A binder for the DUF3243 domain-containing protein from Bacillales faces a mixed chemical problem. The site is largely helical, and it sets methionines and aromatic rings beside arginines and glutamines, so a partner must cover nonpolar surface while satisfying polar groups that would otherwise bond to water.

The target sequence is: MHVLENFDQWKNFLGDRVDQAQSAGMSTEQIQKIAYRMGDYLAQHVDPKNKQERLLQEMWKVSSEQDQQALARIMVNLVNQS

The starting binder, a 123-residue nanobody, is: QVQLVESGGGLVQPGGSLRLSCAASGRGFIKYIINWVRQPPGKGLEWVSGIDGYFGFPVYADSVEGRFTIIRDNDKKMVYLQMTSLKTEDTAVYYCAKDSLRRLQRRIEEGSEGQGTQVTVSS

Modelled complex:
């Protein structure tokens, strides 16, 4: 995925998805489910392009489902602070 | 800009099925989450389902999960809502939308939004 070649571009991409979901009236829980599914998809299907994405992927792969959900929540919080 | 036109509403009995269509025109369709939003009689707008263009991840309101399926075809610029096991509380005008719930509400109040598509579930 070309948009994921750069960690800043990846953060902006996720942030746009989160902004659209919030504006559409999705609950915080539904937004976190999207972030979780996105993280799970990316960990299984996308080769990391940089050090930050590789770290996130490695953390995801060794995490329990509960910890993956926590990582997804943290990522949503991170992009909302921008 | 993307323009959206919904269709496929109708009258069905409880337990019945119906498929709504949302046709897009213009450019940039893939970048938008496309949502189905409904307005039951005498009530405000309620988000029903959404689907992302890049990954195609469907999301549903709790009240419709397991009964409704949202489907997106980027090549045809179409989004569908397959509704099954319909209940009387699903009766509403359904809209497809690419922007905020607040902006949709404003367009409906101002008369600048289209008619939507009416779904009536009745014995």
């Amino acid at each position: 995925m070309h948009v994921l070649e750069n960690f800043d571009q990846w953060k902006n991409f996720l942030g746009d998805r989160v902004d659209q979901a919030q504006s559409a009236g999705m609950s915080t829980e539904q937004i976190q489910k999207i972030a979780y599914r996105m993280g799970d998809y990316l960990a299984q299907h996308v080769d990391p392009k940089n050090k930050q994405e590789r770290l996130l992927q490695e953390m995801w792969k060794v995490s329990s489902e509960q910890d993956q959900q926590a990582l997804a929540r943290i990522m949503v919080n991170l992009v909302n602070q921008s | 800009q993307v323009q959206l036109v919904e269709s496929g509403g109708g009258l069905v009995q409880p337990g019945g099925s119906l498929r709504l269509s949302c046709a897009a025109s213009g450019r940039g369709f893939i970048k938008y989450i496309i949502n189905w939003v409904r307005q039951p009689p005498g009530k405000g707008l309620e988000w029903v389902s959404g689907i992302d263009g890049y990954f195609g991840f469907p999301v549903y309101a709790d009240s419709v999960e397991g009964r409704f399926t949202i489907i997106r075809d980027n090549d045809k610029k179409m989004v569908y809502l397959q509704m099954t096991s319909l209940k009387t509380e699903d009766t509403a005008v359904y809209y497809c939308a690419k922007d905020s719930l607040r902006r949709l509400q404003r367009r409906i109040e101002e008369g600048s939004e289209g008619q939507g598509t009416q779904v009536t579930v009745s014995s």

All structures and binding effects here are computed predictions, not experimental measurements. Residues are numbered sequentially along each chain, without an antibody scheme. Each variant is made from, and compared with, the best design so far, called the incumbent.

The I30S, I33M, I108L variant is predicted to associate with the target far less readily than the incumbent. Binder Ile33, in the first binding loop, rests against target Gln20 and Ala21 and forms a backbone hydrogen bond with Gln20, whereas Ile30 and Ile108 make no steady contact. Position 33 is thus a suspect, but the variant has no reliable pose to confirm this.

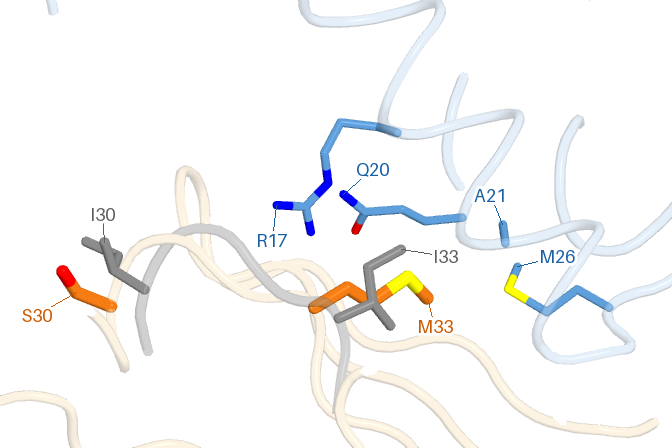
I33M and I30S near target Arg17, Gln20, Ala21 and Met26, with old side chains gray, new ones orange and target residues blue. These views use one predicted model apiece and draw its polar contacts as dashes; some don't hold up in repeat predictions, and the text doesn't count them.

Introduced into the incumbent, Y32H, I33V and S100R produce a large predicted loss in binding. Binder Tyr32 only grazes target Arg17 and Gln20, while Ser100, in the third loop, lies against target Ser23. The new contacts are uncertain; shortening Ile33 may loosen packing, and arginine may crowd position 100.

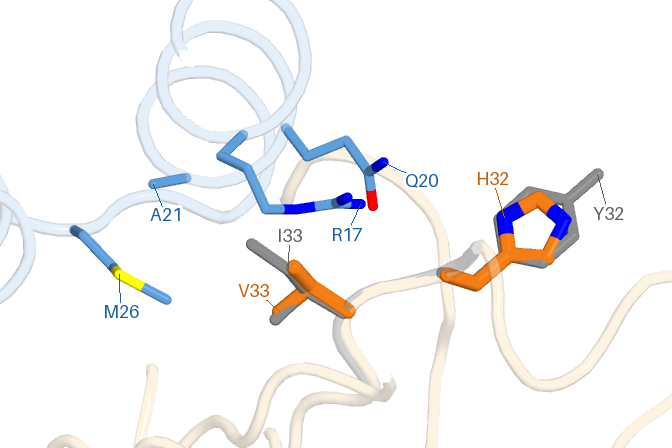
I33V and Y32H, laid onto the incumbent's pose, near target Arg17, Gln20, Ala21 and Met26.

The N35D, Y54H, P58T variant is expected to engage the target far less strongly. In the binder's second loop, Tyr54 covers target Phe13 and Arg17, and the Pro58 backbone bonds to target Arg37; binder Asn35 brushes target Ala24 and Met26. No dependable pose emerges, so the mutations cannot be judged separately.

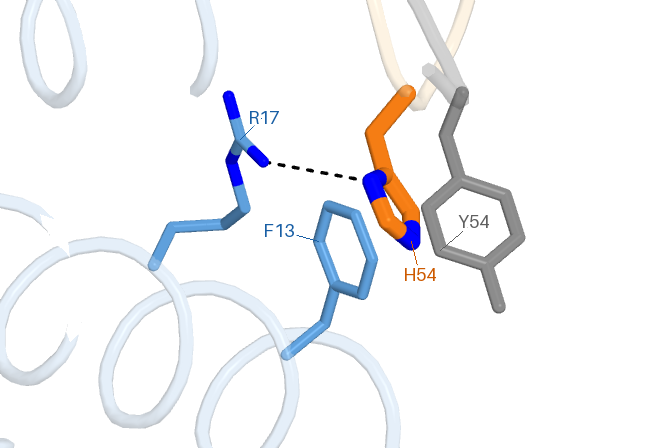
Y54H beside target Phe13 and Arg17.

Think of Y32N, Y54I and L104V as a large downgrade to predicted binding. Binder Leu104 has no steady contact, so the likelier cause is removal of the tyrosine rings near target Phe13, Arg17 and Gln20, although the new arrangement is unresolved.

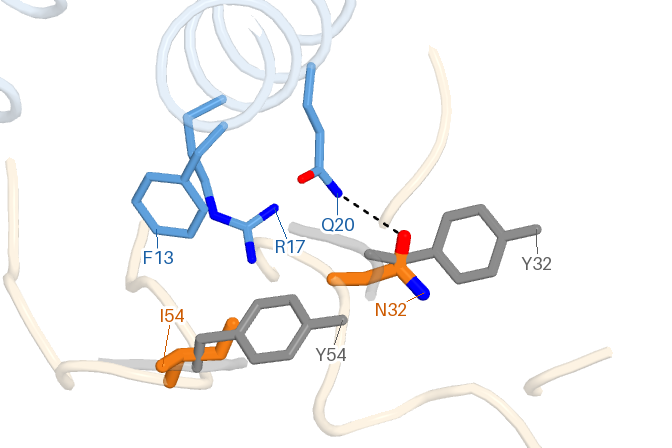
Y54I and Y32N near target Phe13, Arg17 and Gln20.

The K31D variant is modelled to associate about as readily as the incumbent, and is not kept. Binder residue 31 retains its backbone hydrogen bond to target Arg17 and loses that to Gln20, while binder Ile33 gains contact with Arg17. Bonding through the backbone may explain why a charge reversal matters so little.

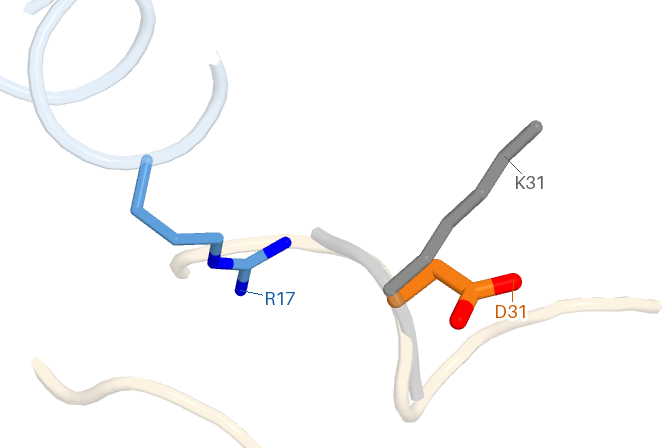
K31D beside target Arg17.

Placed in the incumbent, Y54E produces a loss in computed binding. An acid might seem a natural partner for target Arg17, but no convincing pose results. Glutamate probably cannot replace the broad face that tyrosine presents to that arginine and to target Phe13.

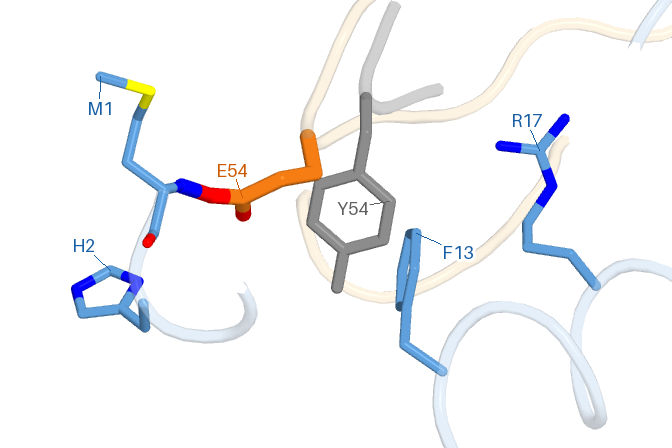
Y54E among target Met1, His2, Phe13 and Arg17.

The Y32Q, I33L, L101V variant is predicted to engage the target far more weakly. Binder Leu101 pairs backbone to backbone with target Ser23 and touches Ala24. Altered branching at positions 33 and 101 may spoil a close fit, though the variant cannot be placed with confidence.

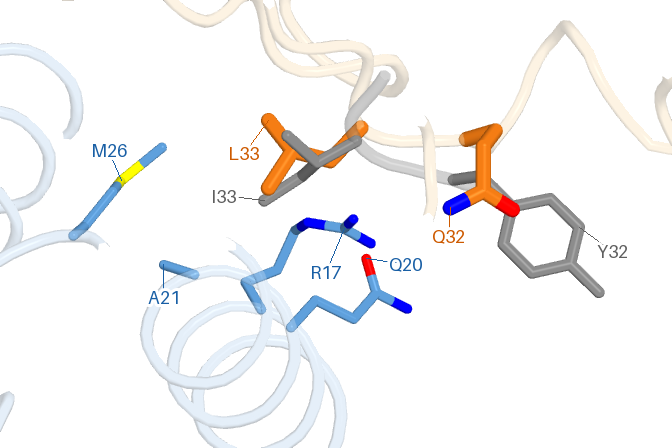
I33L and Y32Q near target Arg17, Gln20, Ala21 and Met26.

Think of F55H as a large downgrade to modelled binding. Binder Phe55 nestles among target Met1, Phe13, Met38, Tyr41 and Leu42, whereas the histidine variant finds no settled pose. This hydrophobic patch presumably offers little to repay stripping water from a polar ring.

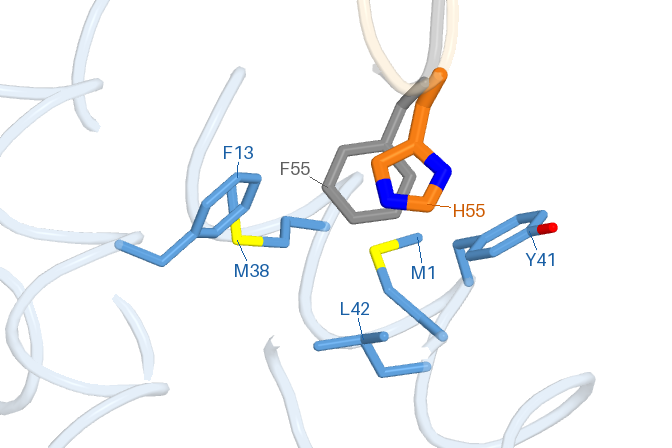
F55H, laid onto the incumbent's pose, among target Met1, Phe13, Met38, Tyr41 and Leu42.

The Y54M variant is expected to associate less readily than the incumbent. Its contacts are undetermined, but the result suggests that a flexible nonpolar chain is no substitute for tyrosine's flat ring against target Phe13 and Arg17.

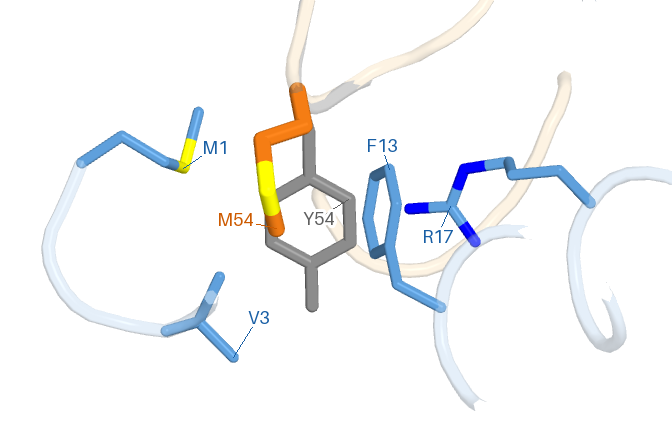
Y54M among target Met1, Val3, Phe13 and Arg17.

Introduced together, Y54Q, P58D and L101T produce a large loss in predicted binding. They alter the residues facing target Phe13 and Arg17, Arg37, and Ser23 and Ala24, respectively. Lost nonpolar packing is plausible, but without a trustworthy pose no single mutation can be blamed.

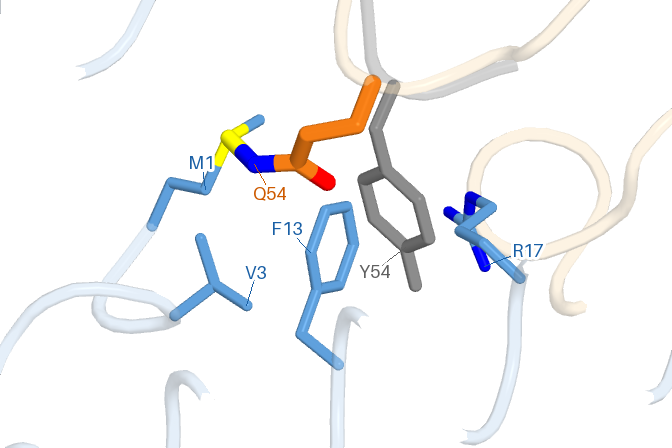
Y54Q among target Met1, Val3, Phe13 and Arg17.

The N35F variant is computed to engage the target less strongly. Phenylalanine presses on target Ala24, which asparagine only skims, and binder Ile33 trades target Ala21 for Arg17. Farther off, binder Phe55 loses target Tyr41 and binder Val59 loses target Gln30. The added bulk appears to buy a local contact by shifting the wider interface.

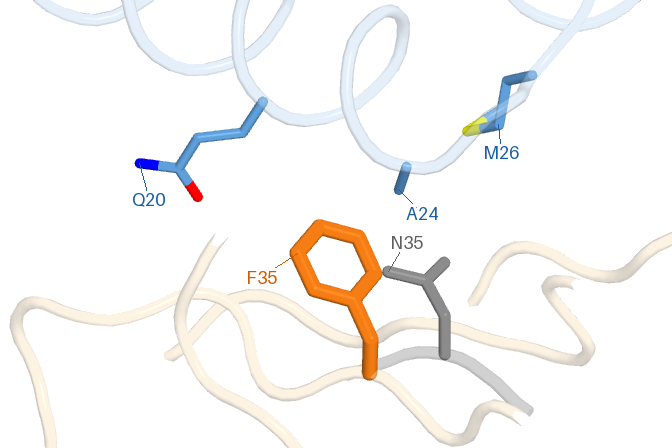
N35F near target Gln20, Ala24 and Met26.

Think of D52W, Y54L and F55Y as a steep downgrade to expected binding. Tryptophan cannot keep the salt bridge between binder Asp52 and target Arg17, leucine removes the ring at 54, and tyrosine brings a hydroxyl to the hydrophobic patch. Any could contribute, and the resulting pose is unreliable.

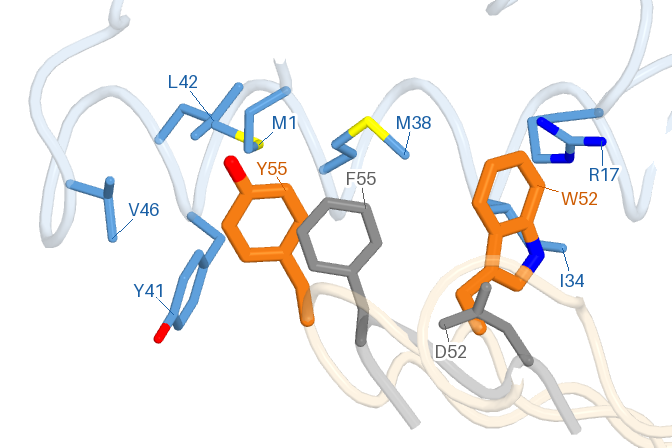
F55Y and D52W near target Met1, Arg17, Ile34, Met38, Tyr41 and Leu42.

The I33M, Y54E, R107K variant is predicted to associate less readily, so the starting design remains the incumbent. Binder Met33 keeps the backbone bond to target Gln20 but loses the packing on Gln20 and Ala21. Binder Glu54 touches target Val3 and Phe13 without forming a salt bridge to Arg17, and position 107 still has no steady contact. Binder Val59 and Tyr60 both release target Gln30, suggesting that the disturbance spreads.

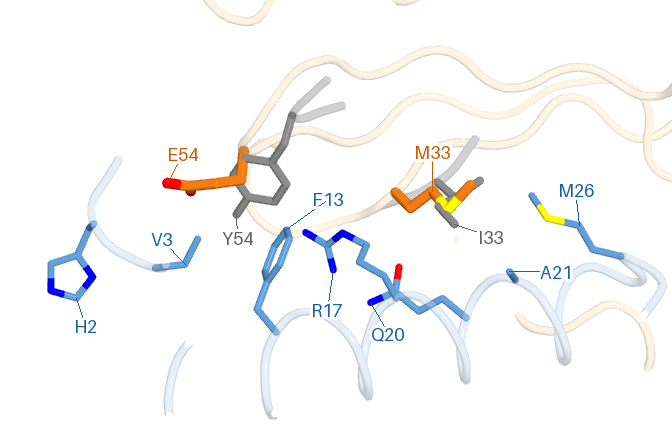
I33M and Y54E near target Val3, Phe13, Arg17, Gln20 and Ala21.

Introduced into the incumbent, P58D produces a gain in predicted binding and is carried forward. Binder Asp58 preserves the backbone hydrogen bond to target Arg37 and adds a salt bridge to the same residue, the likely source of the gain. The same mutation earlier accompanied Y54Q and L101T, which shows how a losing combination can conceal a useful change.

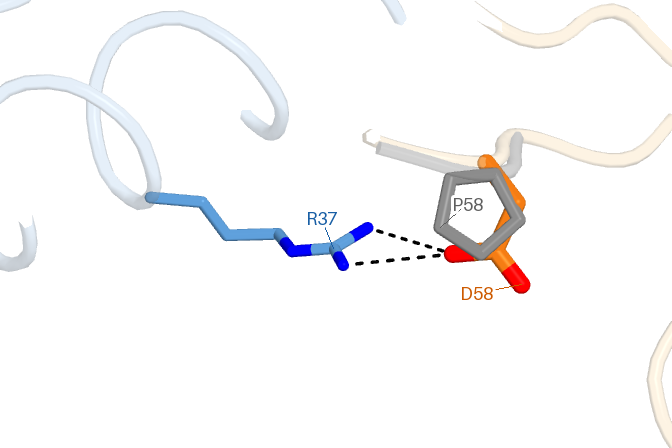
P58D beside target Arg37.

The K31D, D52E, S100G variant is modelled to engage the target more strongly than the Asp58 incumbent, and replaces it. Binder Glu52, one methylene longer than aspartate, keeps the salt bridge and now also lies against target Arg17. Binder Asp31 retains its backbone bonds to target Arg17 and Gln20, while Gly100 only skims target Ser23 and Ala24.

Target Arg17 also gains a backbone bond from binder Ile30 and packing from Ile33. Meanwhile, binder Tyr54 exchanges Arg17 for target Val3, and binder Phe55 loses target Met38 and Tyr41. Fuller enclosure of Arg17 may explain the gain, but no one mutation earns the credit: only K31D has been tried alone, with a neutral result in the starting design.

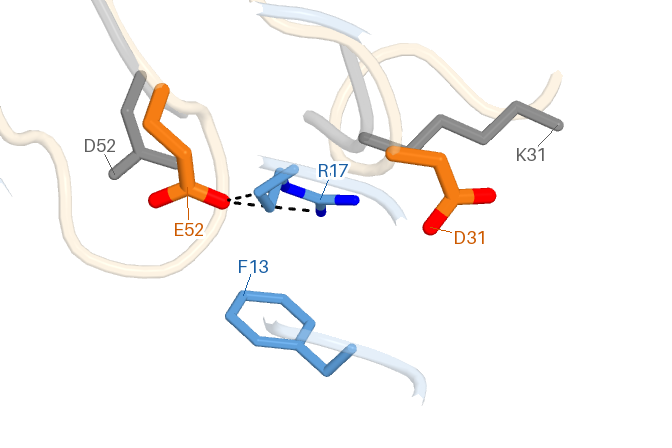
K31D and D52E near target Phe13 and Arg17.

Think of D31Y as a large downgrade to computed binding; it is discarded. Tyrosine preserves the backbone bonds to target Arg17 and Gln20, but binder Ile30 loses its bond to Arg17, and binder Phe55 trades target Val3 for Met38. Added bulk or lost negative charge may unsettle the loop, though these modest shifts do not fully explain so large an effect.

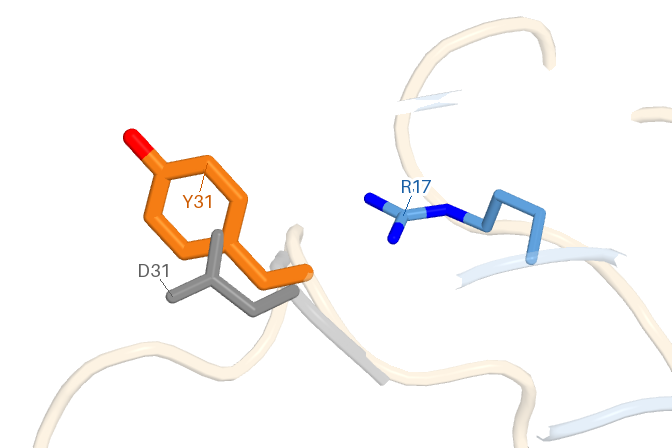
D31Y beside target Arg17.

The best design overall carries K31D, D52E, P58D and S100G. It is predicted to bind far better than the starting design, with moderate confidence in the modelled interface.

Its sequence is: QVQLVESGGGLVQPGGSLRLSCAASGRGFIDYIINWVRQPPGKGLEWVSGIEGYFGFDVYADSVEGRFTIIRDNDKKMVYLQMTSLKTEDTAVYYCAKDGLRRLQRRIEEGSEGQGTQVTVSS

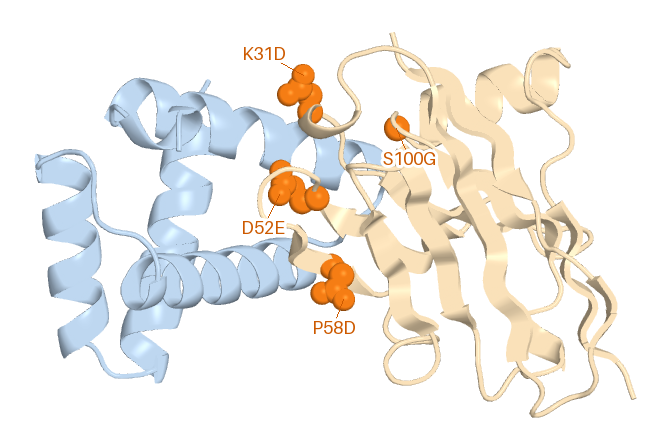
The final complex, with the target pale blue, the binder pale orange and side chains that differ from the start as orange spheres.

The predictions favor a binder that flanks an aromatic center with acids. Binder Glu52 and Asp58 pair with target Arg17 and Arg37, respectively. Between them, Tyr54 covers target Val3 and Phe13 and bonds to the His2 backbone, Phe55 meets target Met1, Val3, Trp10, Phe13 and Leu42, and Phe57 lies on target Ile34, Arg37, Met38 and Tyr41. Binder Ile33, Trp47, Val59 and Leu101 extend the nonpolar packing around target Ala21, Ala24, Met26 and Gln30, supported by backbone hydrogen bonds at binder positions 30, 31, 33, 60 and 101.

On the binder, the predictions disfavor histidine at 55, flexible replacements for Tyr54, and large rings at 31 or 35. Ile33 and Leu101 seem best retained, although that evidence comes only from combined mutations. The favored course is to preserve the aromatic side chains and backbone bonds while placing carboxylates within reach of the target's arginines.